The starting design was a nanobody modelled against a globin from Chitinophaga.

Target sequence: MAQKETRVITVVDQKITGLPRGTYALLELYCTDLDCDCRNVYINVINQAFDAPLATISYGWEELAFYKEWMGGDDEMLAEFKGPALTTFATQSQFAQRWLEILTDILNTDVAYVNRLQQHYQLVKTSIKDKQIKK

Starting nanobody: QVKLQESGGGLVQPGESLTLSCAVSVRLTDETWYGWYRQAPGKQREMVASINTGGNTVYLDSVKGRFTVSRDNTKNTVKLQMNSLKPEDTAIYYCNARDRDGNEITIYWGQGTQVTVSS

Structure prediction before any mutation:
Amino acid sequence: MAQKETRVITVVDQKITGLPRGTYALLELYCTDLDCDCRNVYINVINQAFDAPLATISYGWEELAFYKEWMGGDDEMLAEFKGPALTTFATQSQFAQRWLEILTDILNTDVAYVNRLQQHYQLVKTSIKDKQIKK
Amino acid sequence: QVKLQESGGGLVQPGESLTLSCAVSVRLTDETWYGWYRQAPGKQREMVASINTGGNTVYLDSVKGRFTVSRDNTKNTVKLQMNSLKPEDTAIYYCNARDRDGNEITIYWGQGTQVTVSS
């Protein structure tokens, strides 16, 4: 995944957004287990002025029914995994809810970005399979 | 500098209509999404309606059928027609642009315009 495919968000108005002005990278984290068909990404919102991600957001591009069949029954865990949602496993900054709102809007409107997330997921799985074959 | 300026807010009675307008100072990319957001006192800001340069739209479920977003590319304006207004529509309404250039998005906001629907 070259940097040219990493989503970057620039915030220019702190008063209205409640976010520091600057440029934020949306770093994508994917499962590397070849036996896992999770179809999910964790997105870390990164800004160089901060030592830790401002938000960690879980997102699955399939319909809710897919995740219910795949992982079973806990409605709260299912809703978090399907997302977009702030993960309960990560420390979230005071800005995290605002980033969840931004990401939700982008994920609901930007079909090309969602398609790219799926492509990146498959590339990660393929890369791991290739390394196993070479061993 | 990109500037967004809202107009058209005001005080109306339930069931009445308002048209909000947003003037955008420069032409943005063909991949830009323009949106209307609102924030009621004590509540989080929420997207109400959004439209891209191709005419695709997204609406908040509670306003579907009552609100219509539209765009005039030649005048660089975005409008929100709000019909059948209810007291729960009372909020500050903000114009927003997500100016996309490849994988980079710059987010611009207007200053907001007050819409009050009397109860």

Residues are numbered sequentially along each chain, without an antibody numbering scheme. All structures and outcomes here were computed rather than measured, so every statement about binding is a prediction.

The nanobody laid its CDR3 along a target strand running from Val8 to Val11. Binder Asn103, Ile105 and Ile107 paired with that strand through backbone hydrogen bonds, much as neighbors do in a β-sheet, and the two isoleucines also packed against target Ile9 and the adjacent helix. On the helical surface, target Asp105 met binder Tyr37 and Arg98, while target Thr109 met binder Trp33, Val58 and Arg98. Framework residues Arg45 and Trp109 covered target Ile16. Each mutant was built from, and compared with, the best design up to that point, called the incumbent.

## Mutant 1

W33R/N103D/E104N/I107L was predicted to be advantageous and became the incumbent. In CDR3, Glu104 had only grazed target Val8, whereas the shorter, neutral Asn104 hydrogen-bonded to target Thr10. Asp103 kept the backbone pairing, although it lost a hydrogen bond to the backbone of target Lys4. Leu107 took over the packing on target Ile9 and Ile102, and Arg33 in CDR1 rested on target Thr109 as tryptophan had. The new bond to Thr10 may have helped, but no single edit could be credited.

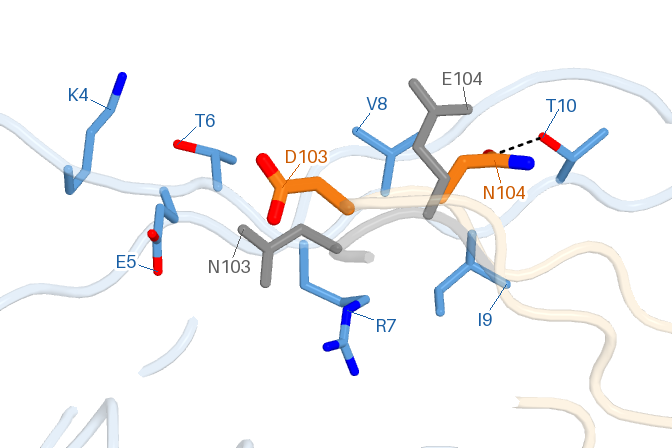
N103D and E104N beside target Lys4 to Thr10, with old side chains in gray, new ones in orange and target residues in blue. In every panel, a dashed line is a polar contact in that particular model; some don't hold up in repeat predictions, and the text doesn't count them.

## Mutant 2

V58L/Y108F came out behind in the prediction and was dropped. Leucine at CDR2 position 58 still touched target Thr109, and phenylalanine at CDR3 position 108 still lay on target Val12. Elsewhere, binder Arg45 lost its hydrogen bond to the backbone of target Ile16. That loss may have mattered, though the contacts did not reveal which edit caused it.

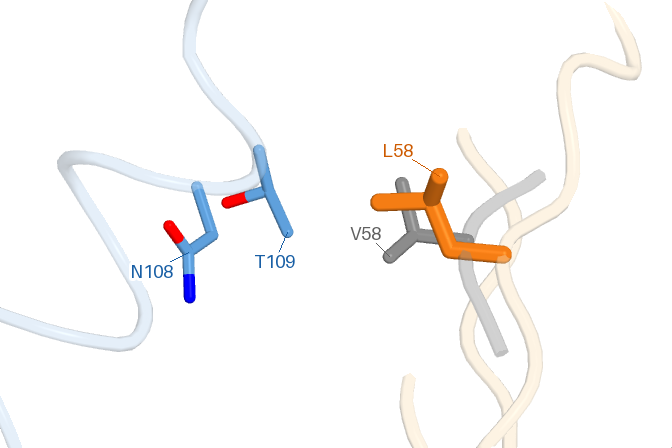
V58L beside target Asn108 and Thr109.

## Mutant 3

R100L was favored by the calculation and was carried forward. In CDR3, Arg100 had formed a salt bridge with target Asp110 but had also sat close to the positive charge of target Arg7. Leucine gave up both interactions and merely brushed Arg7. Since this edit stood alone, a reasonable inference is that relieving the repulsion was worth more than the salt bridge.

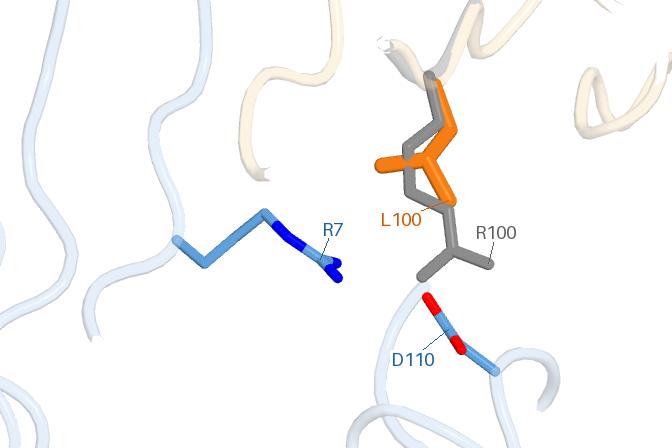
R100L with target Arg7 and Asp110.

## Mutant 4

D103G was predicted to be severely damaging, and the mutant could not be placed reliably on the target. In the incumbent, Asp103 packed on target Thr6, made backbone hydrogen bonds with Arg7 and Val8, and formed a salt bridge with target Arg116. Glycine has no side chain to reach Arg116 and makes a backbone more flexible, so it probably weakened both the anchor and the strand pairing.

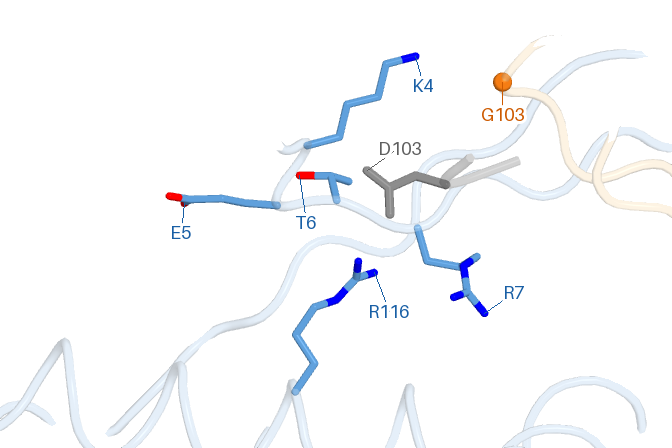
D103G laid onto the earlier design's pose, near target Lys4 to Arg7 and Arg116.

## Mutant 5

N104S/L107I ranked far lower and was discarded. Asn104 had packed on target Val8 and hydrogen-bonded to Thr10, but the shorter serine scarcely reached either. Ile107 kept its backbone bond to target Thr10 and its packing on Ile9, yet lost the contact that leucine made with the helix at target Ile102. Both edits thus removed side-chain contacts, and either could have contributed.

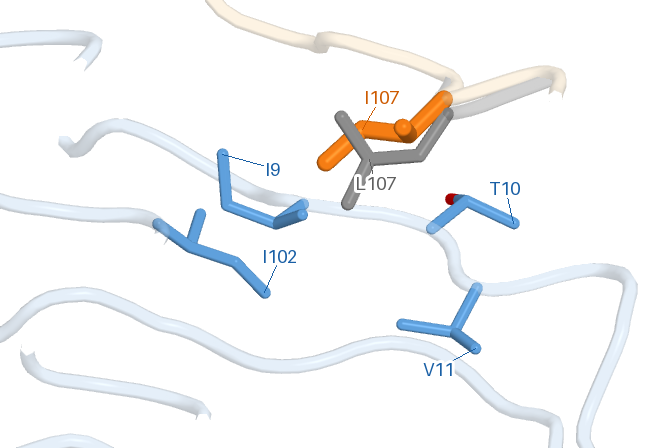
L107I among target Ile9, Thr10, Val11 and Ile102.

## Mutant 6

S50R/V58Q/L100F/T106S was strongly disfavored by the calculation, which found no dependable binding arrangement. In the incumbent, Ser50 of CDR2 lay just within reach of target Thr109, Val58 packed on it, Leu100 skimmed target Arg7, and Thr106 rested on target Thr10. A long arginine could have crowded Thr109, and serine lacks threonine's methyl group, but without new contacts to inspect these remained conjectures.

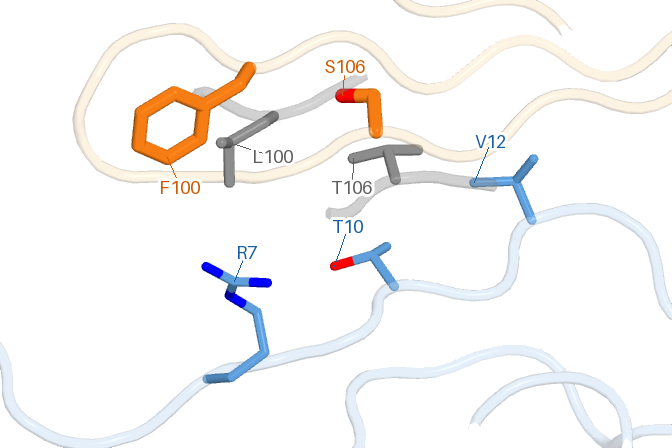
T106S and L100F laid onto the earlier design's pose, with target Arg7, Thr10 and Val12.

## Mutant 7

N52D/V58F came out ahead in the prediction and became the new incumbent. Phe58 packed on target Thr109 as valine had, but with a broad aromatic face. Framework Met47 gained contact with target Asp105, and binder Asp103 with target Glu5. CDR2 position 52 made no persistent contact as either asparagine or aspartate. Better coverage of the helix is therefore a plausible explanation, although an indirect effect of the added charge could not be excluded.

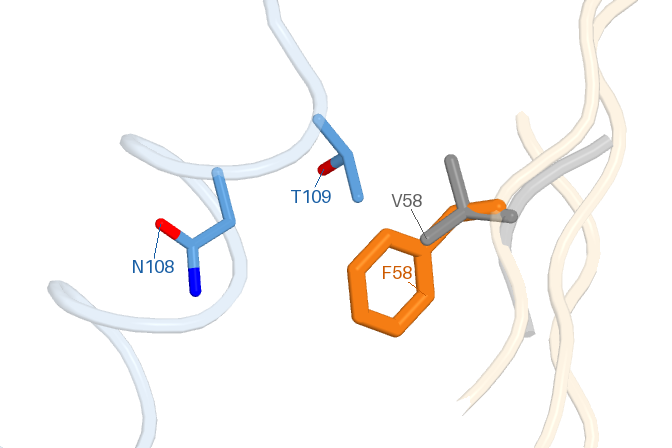
V58F next to target Asn108 and Thr109.

## Mutant 8

R33Y/L100F ranked lower and was not kept. Arg33 had packed on target Thr109, whereas tyrosine shifted to target Asp110. Phe100 only skimmed target Arg7 and Asp110, so its ring added little over leucine. Losing the Thr109 contact, or a positive charge near this acidic part of the target, may have been the cost.

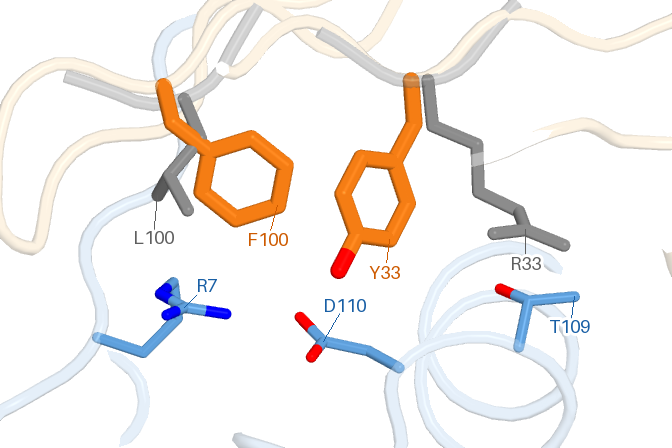
R33Y and L100F with target Arg7, Thr109 and Asp110.

## Mutant 9

R33K/I105L fell far behind in the prediction. Lys33 retained the charge but only grazed target Thr109 and Asp110. Leu105 kept the backbone pairing and the contact with target Ile9, while trading target Arg7 for Ile106. Around it, binder Asp103 lost its backbone bond to Arg7, binder Asn104 left target Val8, and binder Arg98 left Ile106. Binder Arg45 also approached the like charge of target Arg98. Isoleucine is β-branched and suits strands better than leucine does, which might explain the loosening, but the lysine could have shared the responsibility.

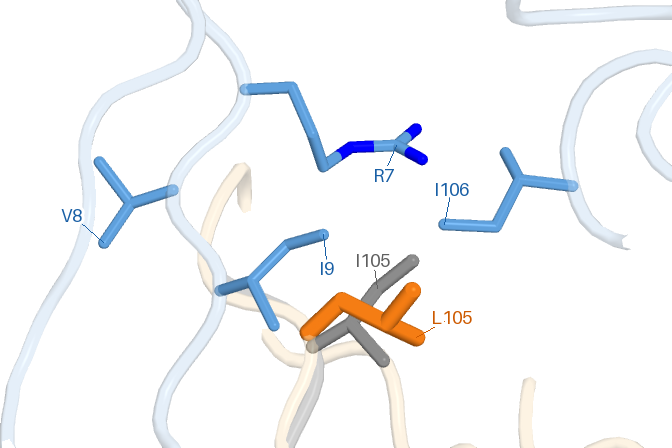
I105L among target Arg7, Val8, Ile9 and Ile106.

## Mutant 10

R98L/D103L/T106N/Y108S was predicted to be highly damaging and yielded no trustworthy complex. All these edits fell on CDR3 residues in contact with the target. Arg98 had packed on target Ile106 and hydrogen-bonded to Thr109, and Asp103 had paired with target Arg116; a leucine side chain can make neither polar interaction. Thr106 and Tyr108 had covered target Thr10 and Val12. The combined loss probably left too little to hold the loop.

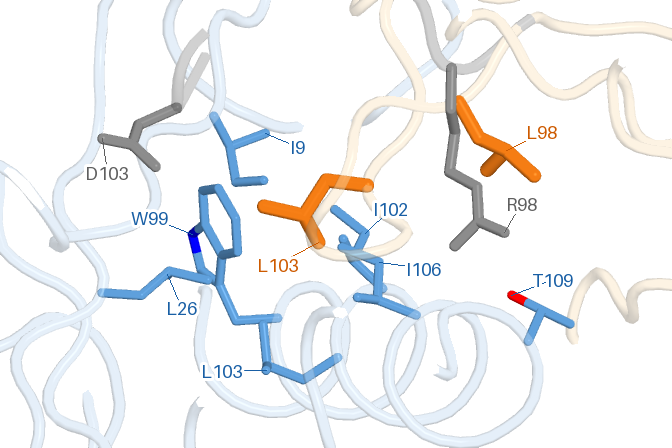
D103L and R98L laid onto the earlier design's pose, with target residues including Ile9, Ile102, Ile106 and Thr109.

## Mutant 11

L100R/D103N/N104E/L107I, which restored the starting CDR3, was disfavored by the calculation. Arg100 again sat near target Arg7, now without a salt bridge in return. Asn103 regained the bond to the backbone of target Lys4 but offered Arg116 only a neutral hydrogen bond. Glu104 lost the bond to target Thr10, and Ile107 lost target Ile102. The backbone pairing survived, which may be why the decline was not steeper.

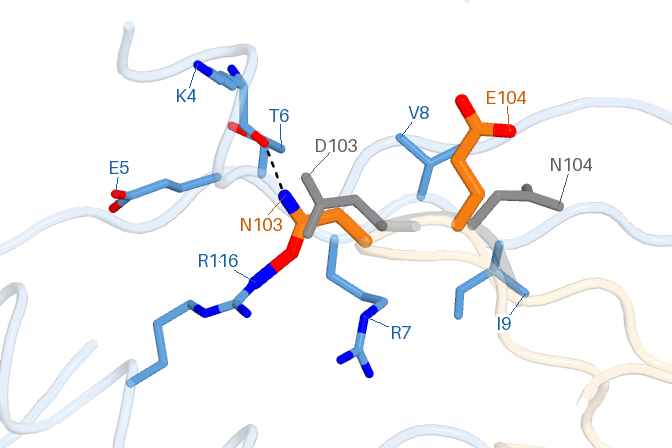
D103N and N104E beside target Lys4 to Ile9 and Arg116.

## Mutant 12

F58N/L100Y/I105V/L107V ranked much lower, with no reliable placement on the target. Ile105 and Leu107 had both packed on target Ile9, with Leu107 extending to Ile102. Valine suits a strand but is shorter, and may have left this hydrophobic patch underfilled. The mutant also removed the ring over target Thr109 and added one near Arg7, so the cause could not be isolated.

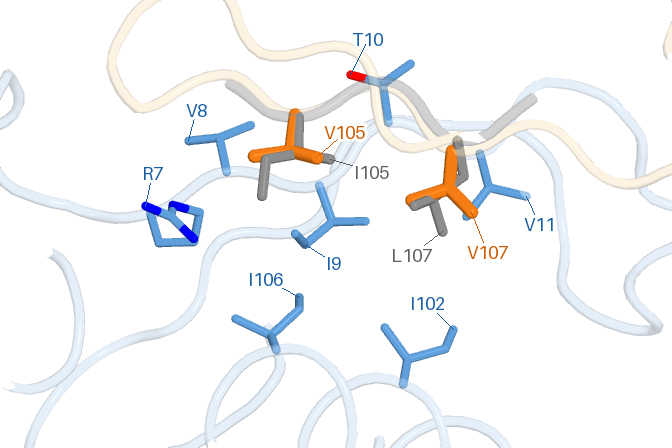
I105V and L107V with target Arg7 to Val11, Ile102 and Ile106.

## Mutant 13

The calculation heavily disfavored D103W/N104Y and could not settle on a convincing complex. Large aromatics replaced the small polar residues that had bonded to target Arg116 and Thr10. The salt bridge was no longer possible, and the rings may have been too bulky to let the two backbones meet.

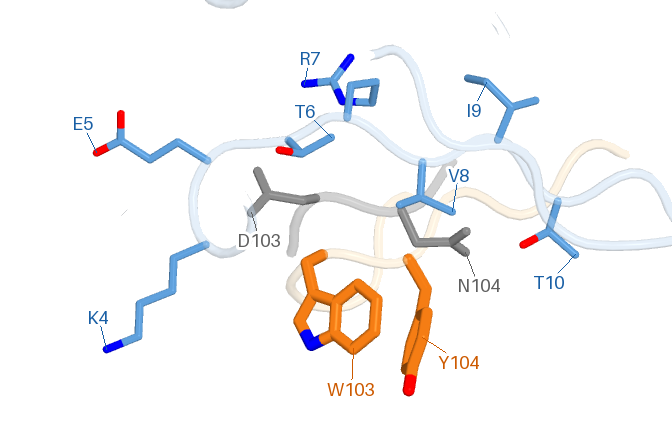
D103W and N104Y laid onto the earlier design's pose, along target Lys4 to Thr10.

## Mutant 14

L100Y/D103R/T106H/L107H came out far behind in the prediction, and the nanobody adopted a different pose. Tyr100 now packed among target Leu29, Tyr42, Thr56, Phe89 and Ala90 and hydrogen-bonded to Asn44. His107 lay against target Cys31, Cys36, Cys38, Trp70 and Phe81, while Arg103 and His106 contributed little contact. In the old pose, Arg103 would have faced the like charge of target Arg116, and a polar histidine would have met Ile9 and Ile102. Those mismatches may have driven the move, and the new contacts did not make up for it.

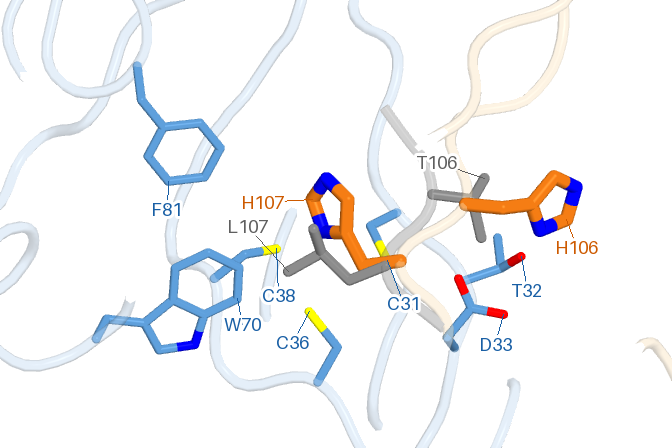
L107H and T106H, with the old binder laid onto the new pose, near target Cys31, Cys36, Cys38, Trp70 and Phe81.

## Mutant 15

T106M was predicted to be damaging and was set aside. Methionine packed on target Thr10 just as threonine had, so the contacts did not explain the result. Possibly the compact, β-branched threonine supported the strand better than a long, flexible side chain.

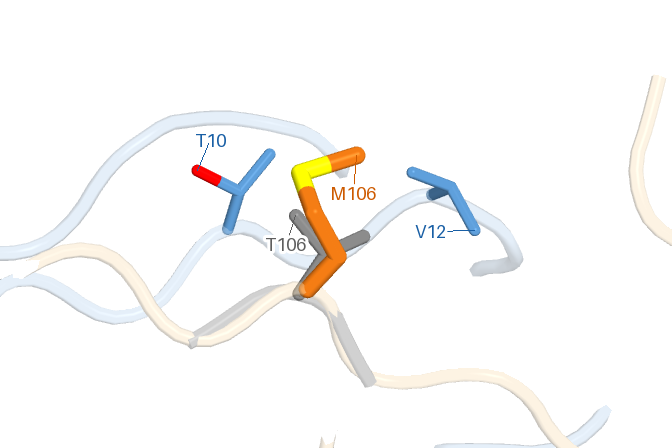
T106M beside target Thr10 and Val12.

## Mutant 16

F58W was predicted to be tolerated, ranking about level with the incumbent, which kept its phenylalanine. Tryptophan packed on the same target residue, Thr109, and found no new partner. The site appeared to have room for a larger ring without rewarding it.

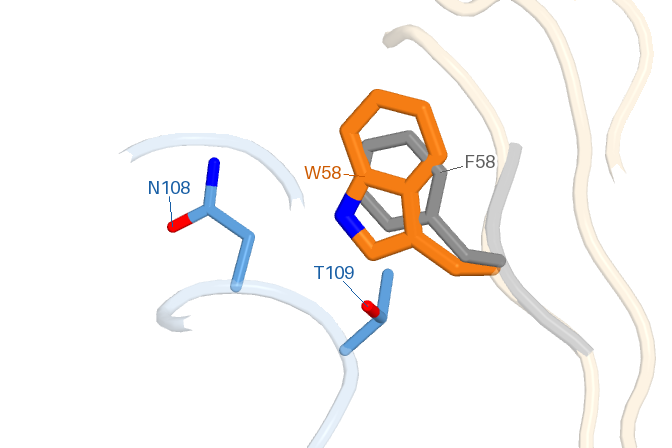
F58W next to target Asn108 and Thr109.

## Mutant 17

R98Y/I105S ranked far lower and gave no credible bound structure. Tyrosine replaced the flexible arginine that had reached target Ile106 and Thr109, while serine replaced the hydrophobic side chain lying on target Arg7 and Ile9. The grip on both helix and strand was probably weakened, though the edits could not be judged separately.

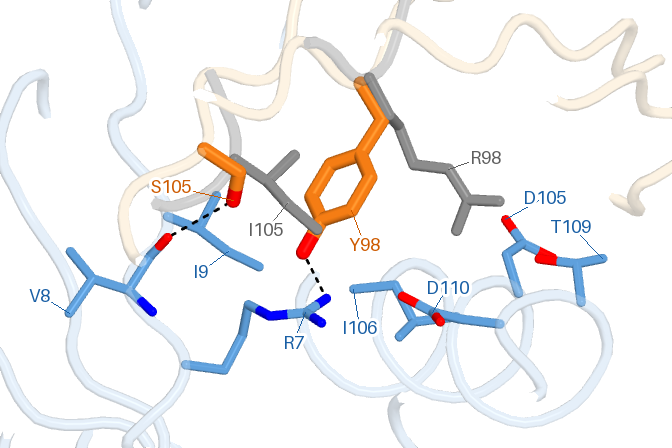
I105S and R98Y with target Arg7 to Ile9, Asp105, Ile106, Thr109 and Asp110.

## What the predictions favored

The best design was mutant 7, which carried W33R/N52D/V58F/R100L/N103D/E104N/I107L. It ranked far higher than the start, and its interface was predicted with confidence.

Final nanobody: QVKLQESGGGLVQPGESLTLSCAVSVRLTDETRYGWYRQAPGKQREMVASIDTGGNTFYLDSVKGRFTVSRDNTKNTVKLQMNSLKPEDTAIYYCNARDLDGDNITLYWGQGTQVTVSS

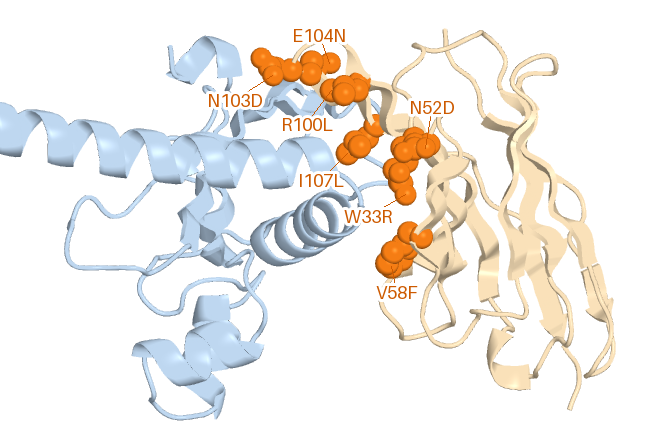
The whole final complex, with the target in pale blue, the binder in pale orange and side chains that differ from the start as orange spheres.

Above all, the predictions favored a CDR3 that paired its backbone with target Val8 and Thr10. Along that strand they preferred aspartate at binder position 103 for target Arg116, asparagine at 104 for a hydrogen bond to Thr10, and a compact threonine at 106. Hydrophobic Ile105 and Leu107 covered target Ile9, with the leucine reaching Ile102. Position 100, beside target Arg7, fared better as leucine than as arginine.

Around target Thr109, the favored arrangement was arginine at binder positions 33 and 98 and an aromatic ring, phenylalanine or tryptophan, at 58. Binder Tyr37 and Met47 met target Asp105, binder Tyr108 lay on target Val12, and binder Arg45, Tyr94 and Trp109 covered target Ile16, though none of these was tested alone.

Single edits argued against a positive charge at 100, glycine at 103 and methionine at 106. Less certainly, because the edits came in groups, the predictions also disfavored bulky residues at 103 and 104, smaller or polar ones at 105 and 107, leucine at 105, and the loss of binder Arg98.